# Designing a minibinder against a Marimonas DUF1311 protein

The target is a DUF1311 domain-containing protein from Marimonas, and the sequence used here may be one domain of it. Its binding site is mostly helical, with nonpolar side chains set among charged and polar ones, and it takes in parts of two loops.

Target sequence: MTVKRVLTATVFCLGQATVPVLAGVDLTAAETCMAQQIASGQNPALCLDTAHADCLLSPADAPAVATLCFTEARKAWDAGIAAEMARIRDNAPEKIAAIAAIEVKYDLLTGLTQCDRMEELAKVASEEPADSIQRQKARCTASSAGLAYLRLRYRGSDIE

The binder has 63 residues and meets the site with two helices.

Starting design: SMPEKYERLKQLYKELQELEFEYGIRVFDGNADPDEERELFELEEEVDELYEELYEEYEEENE

A model of the two together, with the target as the first chain:
């Protein structure tokens, strides 16, 4: 049960806006962005900021709002990874599916470990307040999952 | 200073993520480039070295 108390703005956000408020990532839009970046010779990692645009627009003086937004984005990326791995296991040779599973686990482990390292150092080497450090970590973990998803989708793009 | 080194580390990590992603795409396409692999390894080492340097400075300031 959500405890959000929404006033007049809720009238304009009935049903459809509830999903964007939970910061769901549009996985189709992220894939389209990746395809466009590759076709133009650009780095698809740039698509993360586009996918996280609502989180990035959160007020700087309320970092907890952005932290929640990135946390929900991370869940959406995780769900995308699970769905794509299931599709790959169902439609690709067993060896290909095993390689894809290893790659996505490695991408997540490596990225999440670096997010922990950066959080640790931010506490001791930066002048940032604790809630800003949490926002940075939430963005880091969402971005790590997003990159892992996009690479998995790229590997899976030739699999029907 | 530690804050300045921390900001540099953040920038290096962003560059590392971007290079790792592009390298992964090229490897998958069968277009692995040894020069890019070397750049990736060197950037990983620079990130690790700066991380250790910051940790050592922290320990020295808290003795």

Every structure, contact and outcome described here is computed, not measured. Each mutant is made from the best design so far and compared with it.

1. Problem: Tyr13, on the binder's first helix, rests against target Gln114. What does Y13L do? Solution: The mutant ranks lower, so tyrosine stays. Leu13 touches target Met118 instead, which suggests that the longer, partly polar tyrosine is better suited to reaching the glutamine.

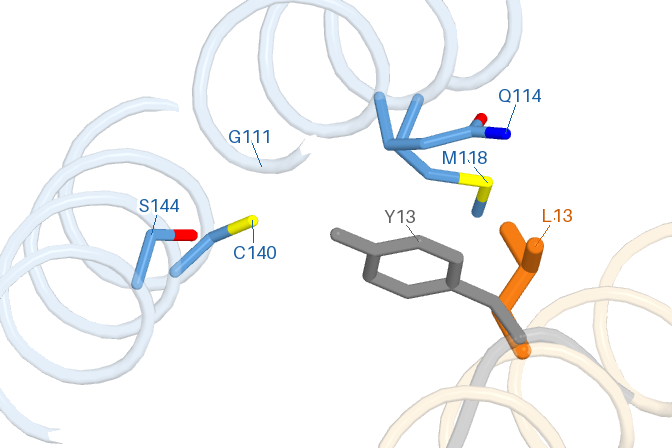
Y13L near target Gln114 and Met118, with the old side chain in gray, the new one in orange and target residues in blue. In every panel, a dashed line is a polar contact in that particular model; only those that persist from model to model count as bonds in the text.

2. Problem: Tyr51, on the binder's second helix, contacts target Arg117 and Leu121 and hydrogen-bonds to Glu120. How does Y51I fare? Solution: Predicted affinity increases, and the substitution is carried forward. Ile51 keeps both packing partners without the hydrogen bond, while binder Phe21 gains contact with target Ala45. A compact nonpolar side chain may fit better beside the target's leucine.

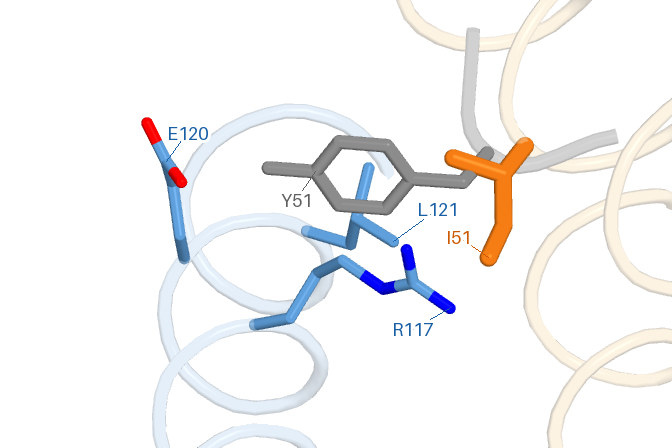
Y51I with target Arg117, Glu120 and Leu121.

3. Problem: Binder Glu18 touches target Ala45 and shares a backbone hydrogen bond with Asn43. Binder Phe21 sits among target Pro44, Ala45, Leu147, Leu150 and Arg151. What follows from E18S/F21A? Solution: Computed binding goes down sharply, and the binder cannot be placed reliably. Removing the ring probably empties a largely nonpolar pocket, although the serine may contribute too.

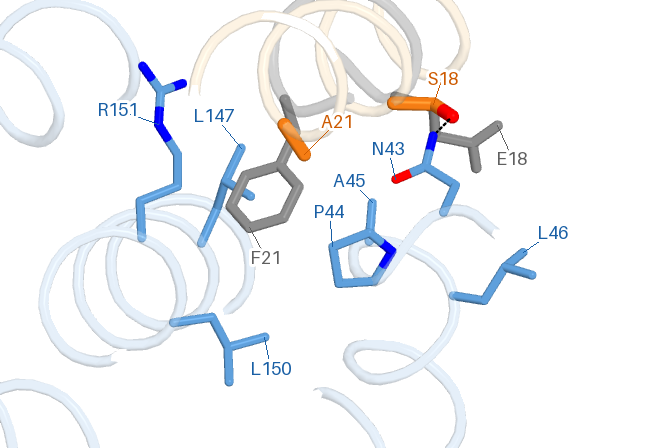
E18S/F21A with target Asn43, Pro44, Ala45, Leu147, Leu150 and Arg151.

4. Problem: One turn beyond the pocket-filling Phe21, binder Ile25 leans on target Tyr154. What is the effect of F21V/I25L? Solution: The pair is strongly disfavored by the calculation. Leu25 adds contact with target Pro44, but Val21 falls short of target Leu150 and Arg151. Being nonpolar seems insufficient at position 21 without the reach of a ring.

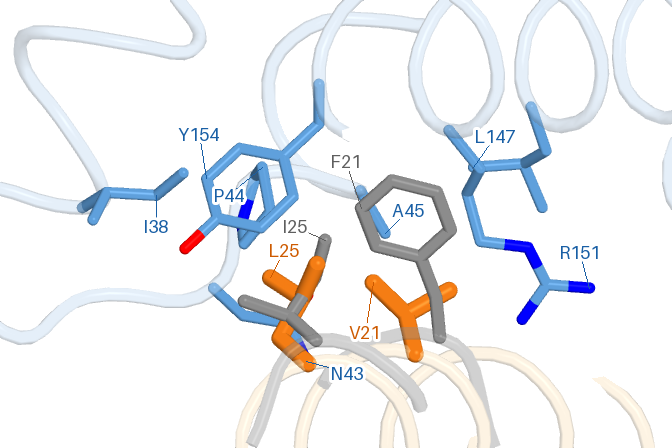
F21V/I25L among target Pro44, Ala45, Leu147, Arg151 and Tyr154.

5. Problem: Glu20 on the binder's first helix grazes target Arg151, and Asp48 on its second grazes target Arg117. What happens with E20D/D48R? Solution: This mutant ranks far lower and has no dependable bound arrangement. Repulsion between the new arginine and target Arg117 is plausible, but the two substitutions cannot be separated.

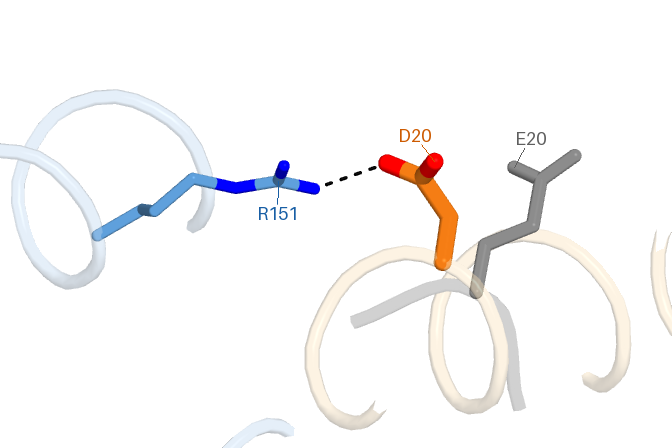
E20D beside target Arg151.

6. Problem: Binder Lys10 only brushes target Met118 and Gln136, while binder Ile25 meets target Tyr154. Where does K10L/I25L rank? Solution: It ranks lower. Leu10 settles against both of the lysine's neighbors and Leu25 adds target Pro44, yet binder Tyr55 and Tyr58 lose target Leu121 and Val124, respectively. Closer packing by the first helix may come at the second's expense.

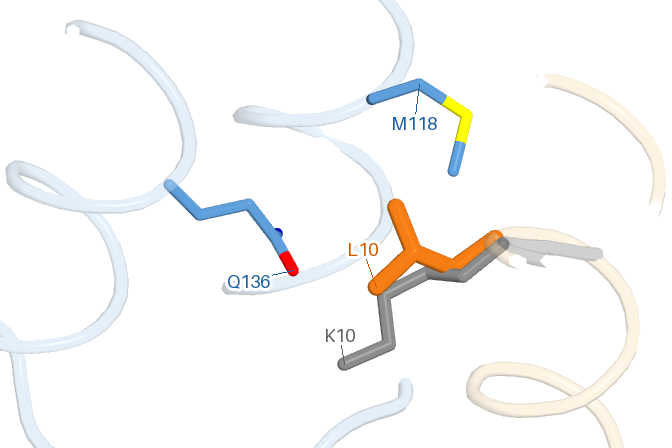
K10L with target Met118 and Gln136.

7. Problem: Binder Phe21 bridges the target's Pro44 and Leu147 regions, and binder Ile25 contacts target Tyr154. What comes of F21W/I25L? Solution: Predicted affinity decreases greatly. Trp21 trades target Ala45 for Asn43, and binder Tyr13 gains target Met118. However, binder Glu22 and Asp29 lose their packing against target Asn43 and Tyr154, so the larger ring may be displacing its neighbors.

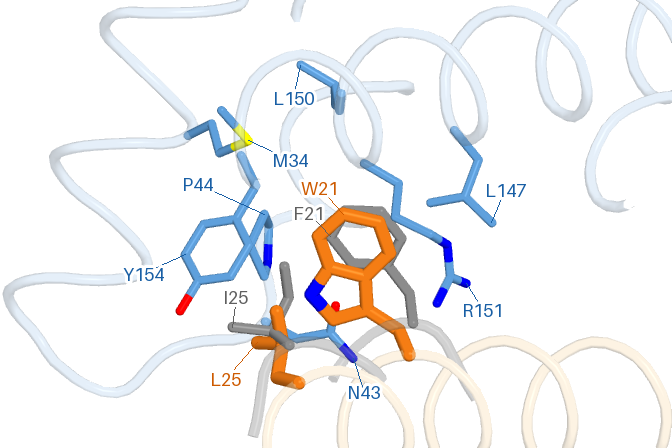
F21W/I25L with target Asn43, Pro44, Leu147, Leu150, Arg151 and Tyr154.

8. Problem: Binder Glu18 meets target Asn43 and Ala45, and farther along the first helix Phe28 lies against target Tyr154 and Arg155. How does E18R/F28M compare? Solution: Computed binding goes down. Arg18 touches target Asn43 without the backbone hydrogen bond, and target Ala45 loses its contacts with binder positions 18 and 21. Met28 exchanges target Arg155 for Arg151. Losing either the hydrogen bond or the flat aromatic face could be responsible.

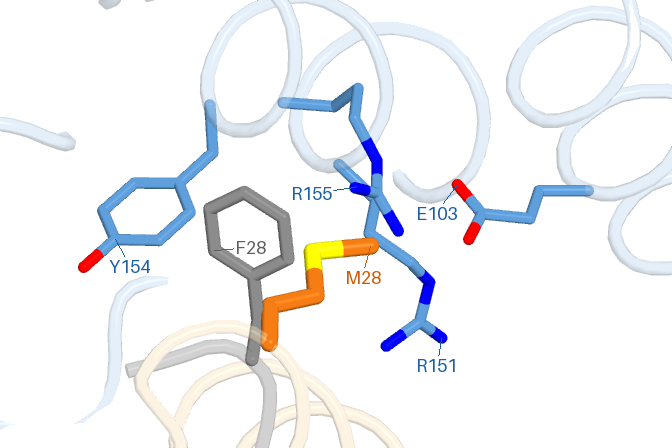
F28M near target Arg151, Tyr154 and Arg155.

9. Problem: Early in the first helix, binder Tyr6 nestles among target Met118, Leu121, Ala122, Ala125 and Ser126 and hydrogen-bonds to Gln136. Binder Ile25 touches target Tyr154. What does Y6R/I25L do? Solution: It is predicted to weaken binding severely, and the binder's position becomes uncertain. Arginine is the likelier cause, since it replaces a well-surrounded ring with a flexible, charged chain in a mostly nonpolar patch.

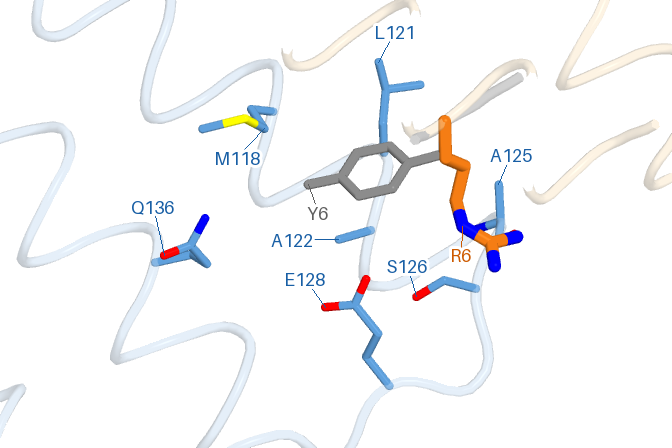
Y6R with target Met118, Leu121, Ala122, Ala125 and Gln136.

10. Problem: Binder Met2 contacts target Ala125, and binder Ile51 contacts target Arg117 and Leu121. What is the result of M2L/I51Y? Solution: The mutant is disfavored by the calculation. Both positions keep their partners, but the restored tyrosine makes no hydrogen bond to target Glu120, and binder Tyr55 loses target Leu121. This fits the earlier preference for isoleucine, though Leu2 may also matter.

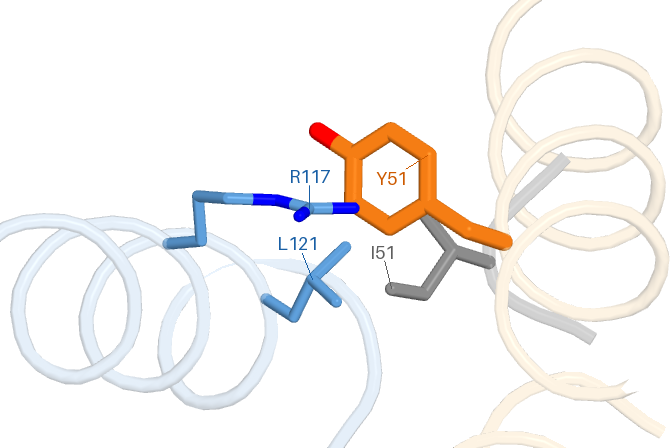
I51Y beside target Arg117 and Leu121.

11. Problem: Binder Leu19 hardly reaches target Asn43, whereas binder Phe21 fills the pocket by target Pro44, Leu147 and Leu150. How does L19I/F21Q fare? Solution: Predicted affinity decreases steeply, and no trustworthy complex emerges. A polar amide is probably a poor replacement for the ring among these leucines, and isoleucine's branching near the backbone may also suit the helix less.

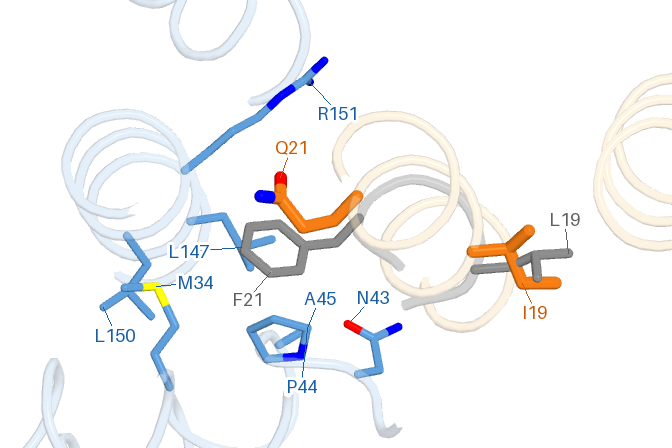
L19I/F21Q with target Asn43, Pro44, Leu147 and Leu150.

12. Problem: Binder Lys10 skims target Met118 and Gln136, and binder Asp29 both touches and hydrogen-bonds to target Tyr154. What follows from K10I/D29W? Solution: The mutant ranks much lower, with no clear placement on the target. Tryptophan may be too bulky for the aspartate's spot and cannot accept a hydrogen bond as it does, but the share due to Ile10 is unknown.

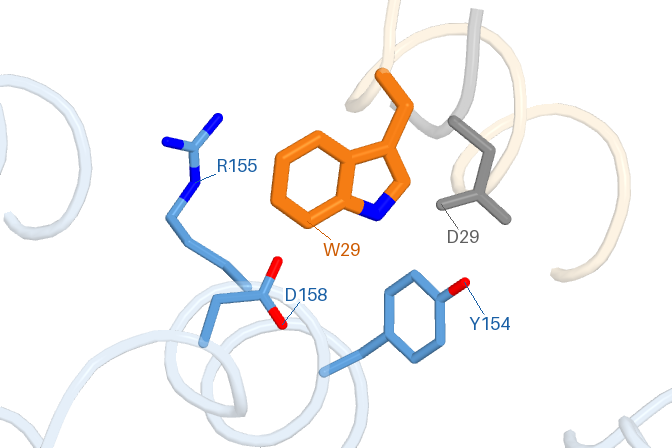
D29W, laid onto the earlier design's pose, with target Tyr154, Arg155 and Asp158.

13. Problem: Binder Phe21 occupies the pocket by target Pro44 and Leu147, and binder Phe28 faces target Tyr154 and Arg155. What happens with F21W/F28Y? Solution: Computed binding goes down by a wide margin. Trp21 gains target Met34 and Asn43 but loses Ala45, and Tyr28 hydrogen-bonds to the backbone of target Arg155. As in mutant 7, binder Asp29 stops packing against target Tyr154, which points to the shared tryptophan as the likely trouble.

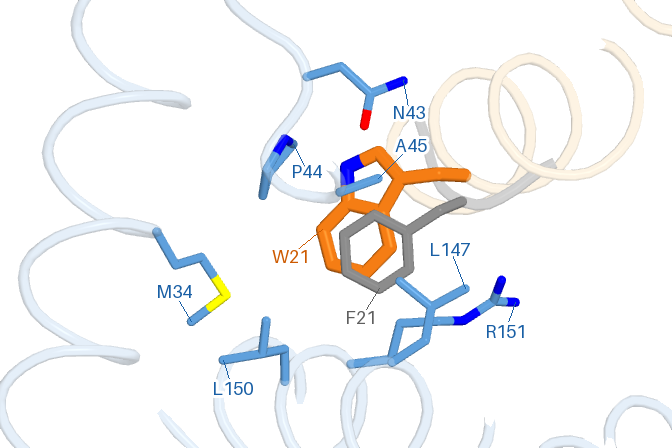
F21W among target Met34, Asn43, Pro44, Leu147, Leu150 and Arg151.

14. Problem: Binder Glu22 rests on target Asn43, and binder Asp29 hydrogen-bonds to target Tyr154. What is the effect of E22N/D29W? Solution: The pair is heavily disfavored by the calculation, which leaves the binding mode unresolved. Together with mutant 12, this suggests that position 29 accommodates tryptophan poorly, although neither mutant tests it alone.

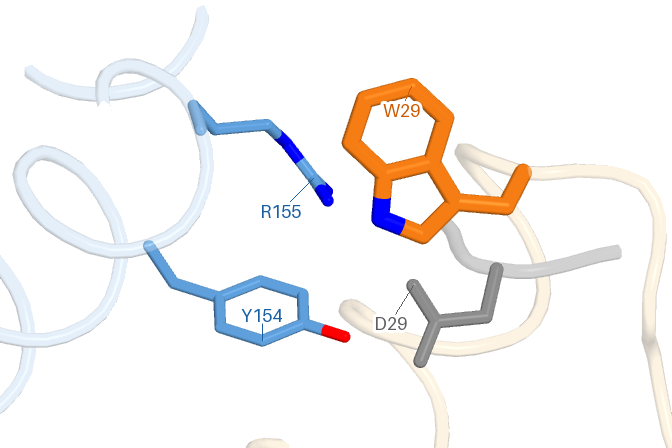
D29W near target Tyr154 and Arg155.

15. Problem: Binder Ile25 and Phe28 both contact target Tyr154, and the phenylalanine also meets target Arg155. What comes of I25L/F28Y? Solution: The pair is predicted to strengthen binding, and this becomes the best design so far. The old contacts remain, Leu25 adds target Pro44, and the Tyr28 hydroxyl can hydrogen-bond to the backbone of target Arg155. Either addition could explain the gain. Both substitutions appear in earlier, lower-ranked mutants, where their companions probably do the damage.

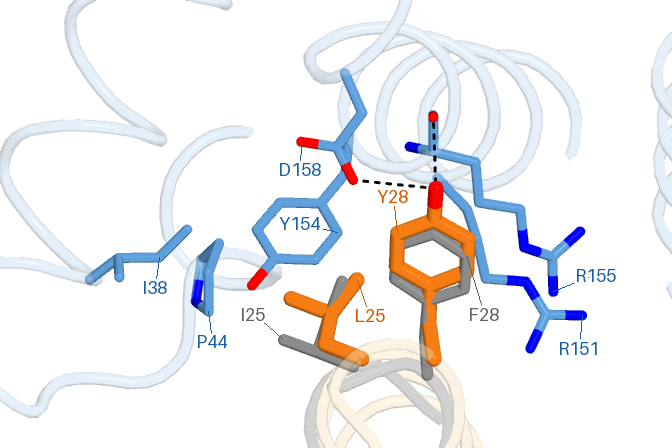
I25L/F28Y with target Pro44, Tyr154 and Arg155.

16. Problem: Leu9 on the binder's first helix touches target Met118, while Asp48 on its second has no consistent partner. How does L9V/D48E compare? Solution: Computed binding goes up, and both substitutions are kept. Val9 contacts target Met118 and Leu121, and Glu48 forms a salt bridge with target Arg117. Binder Tyr55 gains target Val124 as binder Ile51 loses the arginine. Glutamate's extra carbon plausibly brings its charge within reach, though the smaller valine may help too.

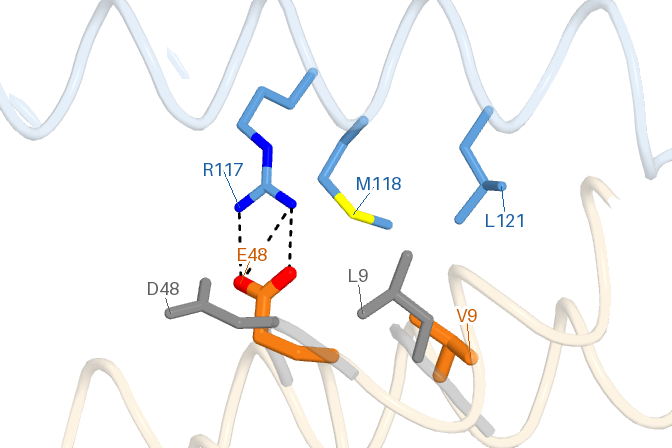
L9V/D48E with target Arg117, Met118 and Leu121.

17. Problem: Target Arg151 borders the pocket holding binder Phe21 and makes glancing contact with binder Gly24. What does F21E/G24Q do? Solution: The mutant ranks far lower. Glu21 forms a salt bridge with that arginine and touches target Asn43 and Pro44, but gives up Ala45 and both leucines, while Gln24 remains peripheral. Binder Gln17 and Glu18 lose packing contacts, and Tyr28 loses its hydrogen bond. An ion pair apparently cannot repay the lost nonpolar packing.

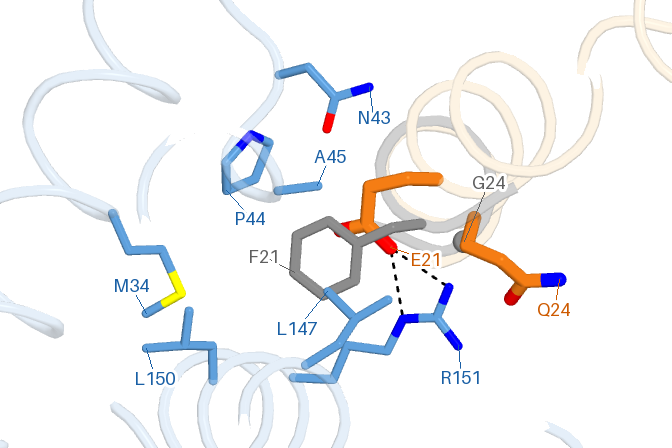
F21E/G24Q with target Asn43, Pro44, Leu147, Leu150 and Arg151.

18. Problem: Binder Tyr6 contacts target Leu121, Ala122, Ala125 and Ser126 and hydrogen-bonds to Gln136, while binder Asp29 pairs with target Tyr154. What is the result of Y6M/D29N? Solution: Predicted affinity decreases sharply. Asn29 preserves the aspartate's contacts, but Met6 retains only target Leu121 and Ala122, and binder Val9 loses that leucine. The missing tyrosine ring and hydroxyl are the likelier cause, although the lost charge at position 29 could count.

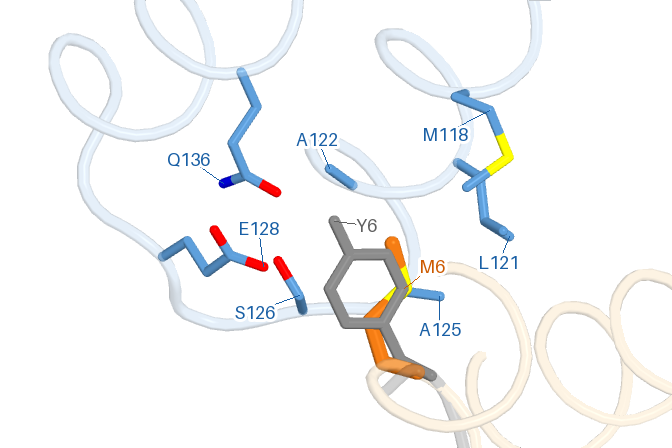
Y6M with target Leu121, Ala122, Ala125, Ser126 and Gln136.

The best design overall is mutant 16, which carries L9V/I25L/F28Y/D48E/Y51I. It ranks far higher than the starting design, and its interface is predicted with confidence.

Final design: SMPEKYERVKQLYKELQELEFEYGLRVYDGNADPDEERELFELEEEVEELIEELYEEYEEENE

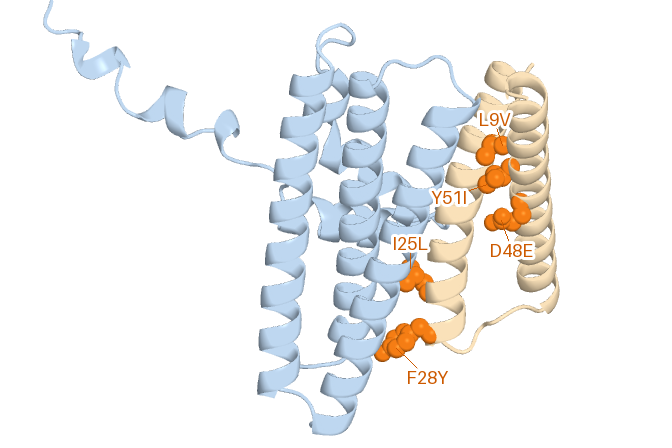
The final complex, with the target in pale blue, the binder in pale orange and side chains that differ from the start as orange spheres.

The predictions favor two aromatic anchors on the binder's first helix. Tyr6 covers the patch from target Leu121 to Ser126 and hydrogen-bonds to Gln136, while binder Phe21 fills the pocket between target Pro44, Leu147 and Leu150. Around target Tyr154, they favor binder Leu25 and Tyr28 together, with a small hydrogen-bonding side chain such as aspartate at position 29.

On the binder's second helix, the preference is for compact, nonpolar Ile51 against target Leu121, and for Glu48, introduced together with Val9, reaching target Arg117. Binder Leu54, Tyr55 and Tyr58 extend the packing toward target Val124 and Ala125.

The choices to avoid are inferred from paired substitutions: smaller, larger, polar or charged replacements for binder Phe21, loss of the Tyr6 ring, tryptophan at position 29 and positive charge at position 48. Above all, the predictions favor added contacts that leave both aromatic anchors and both helices seated.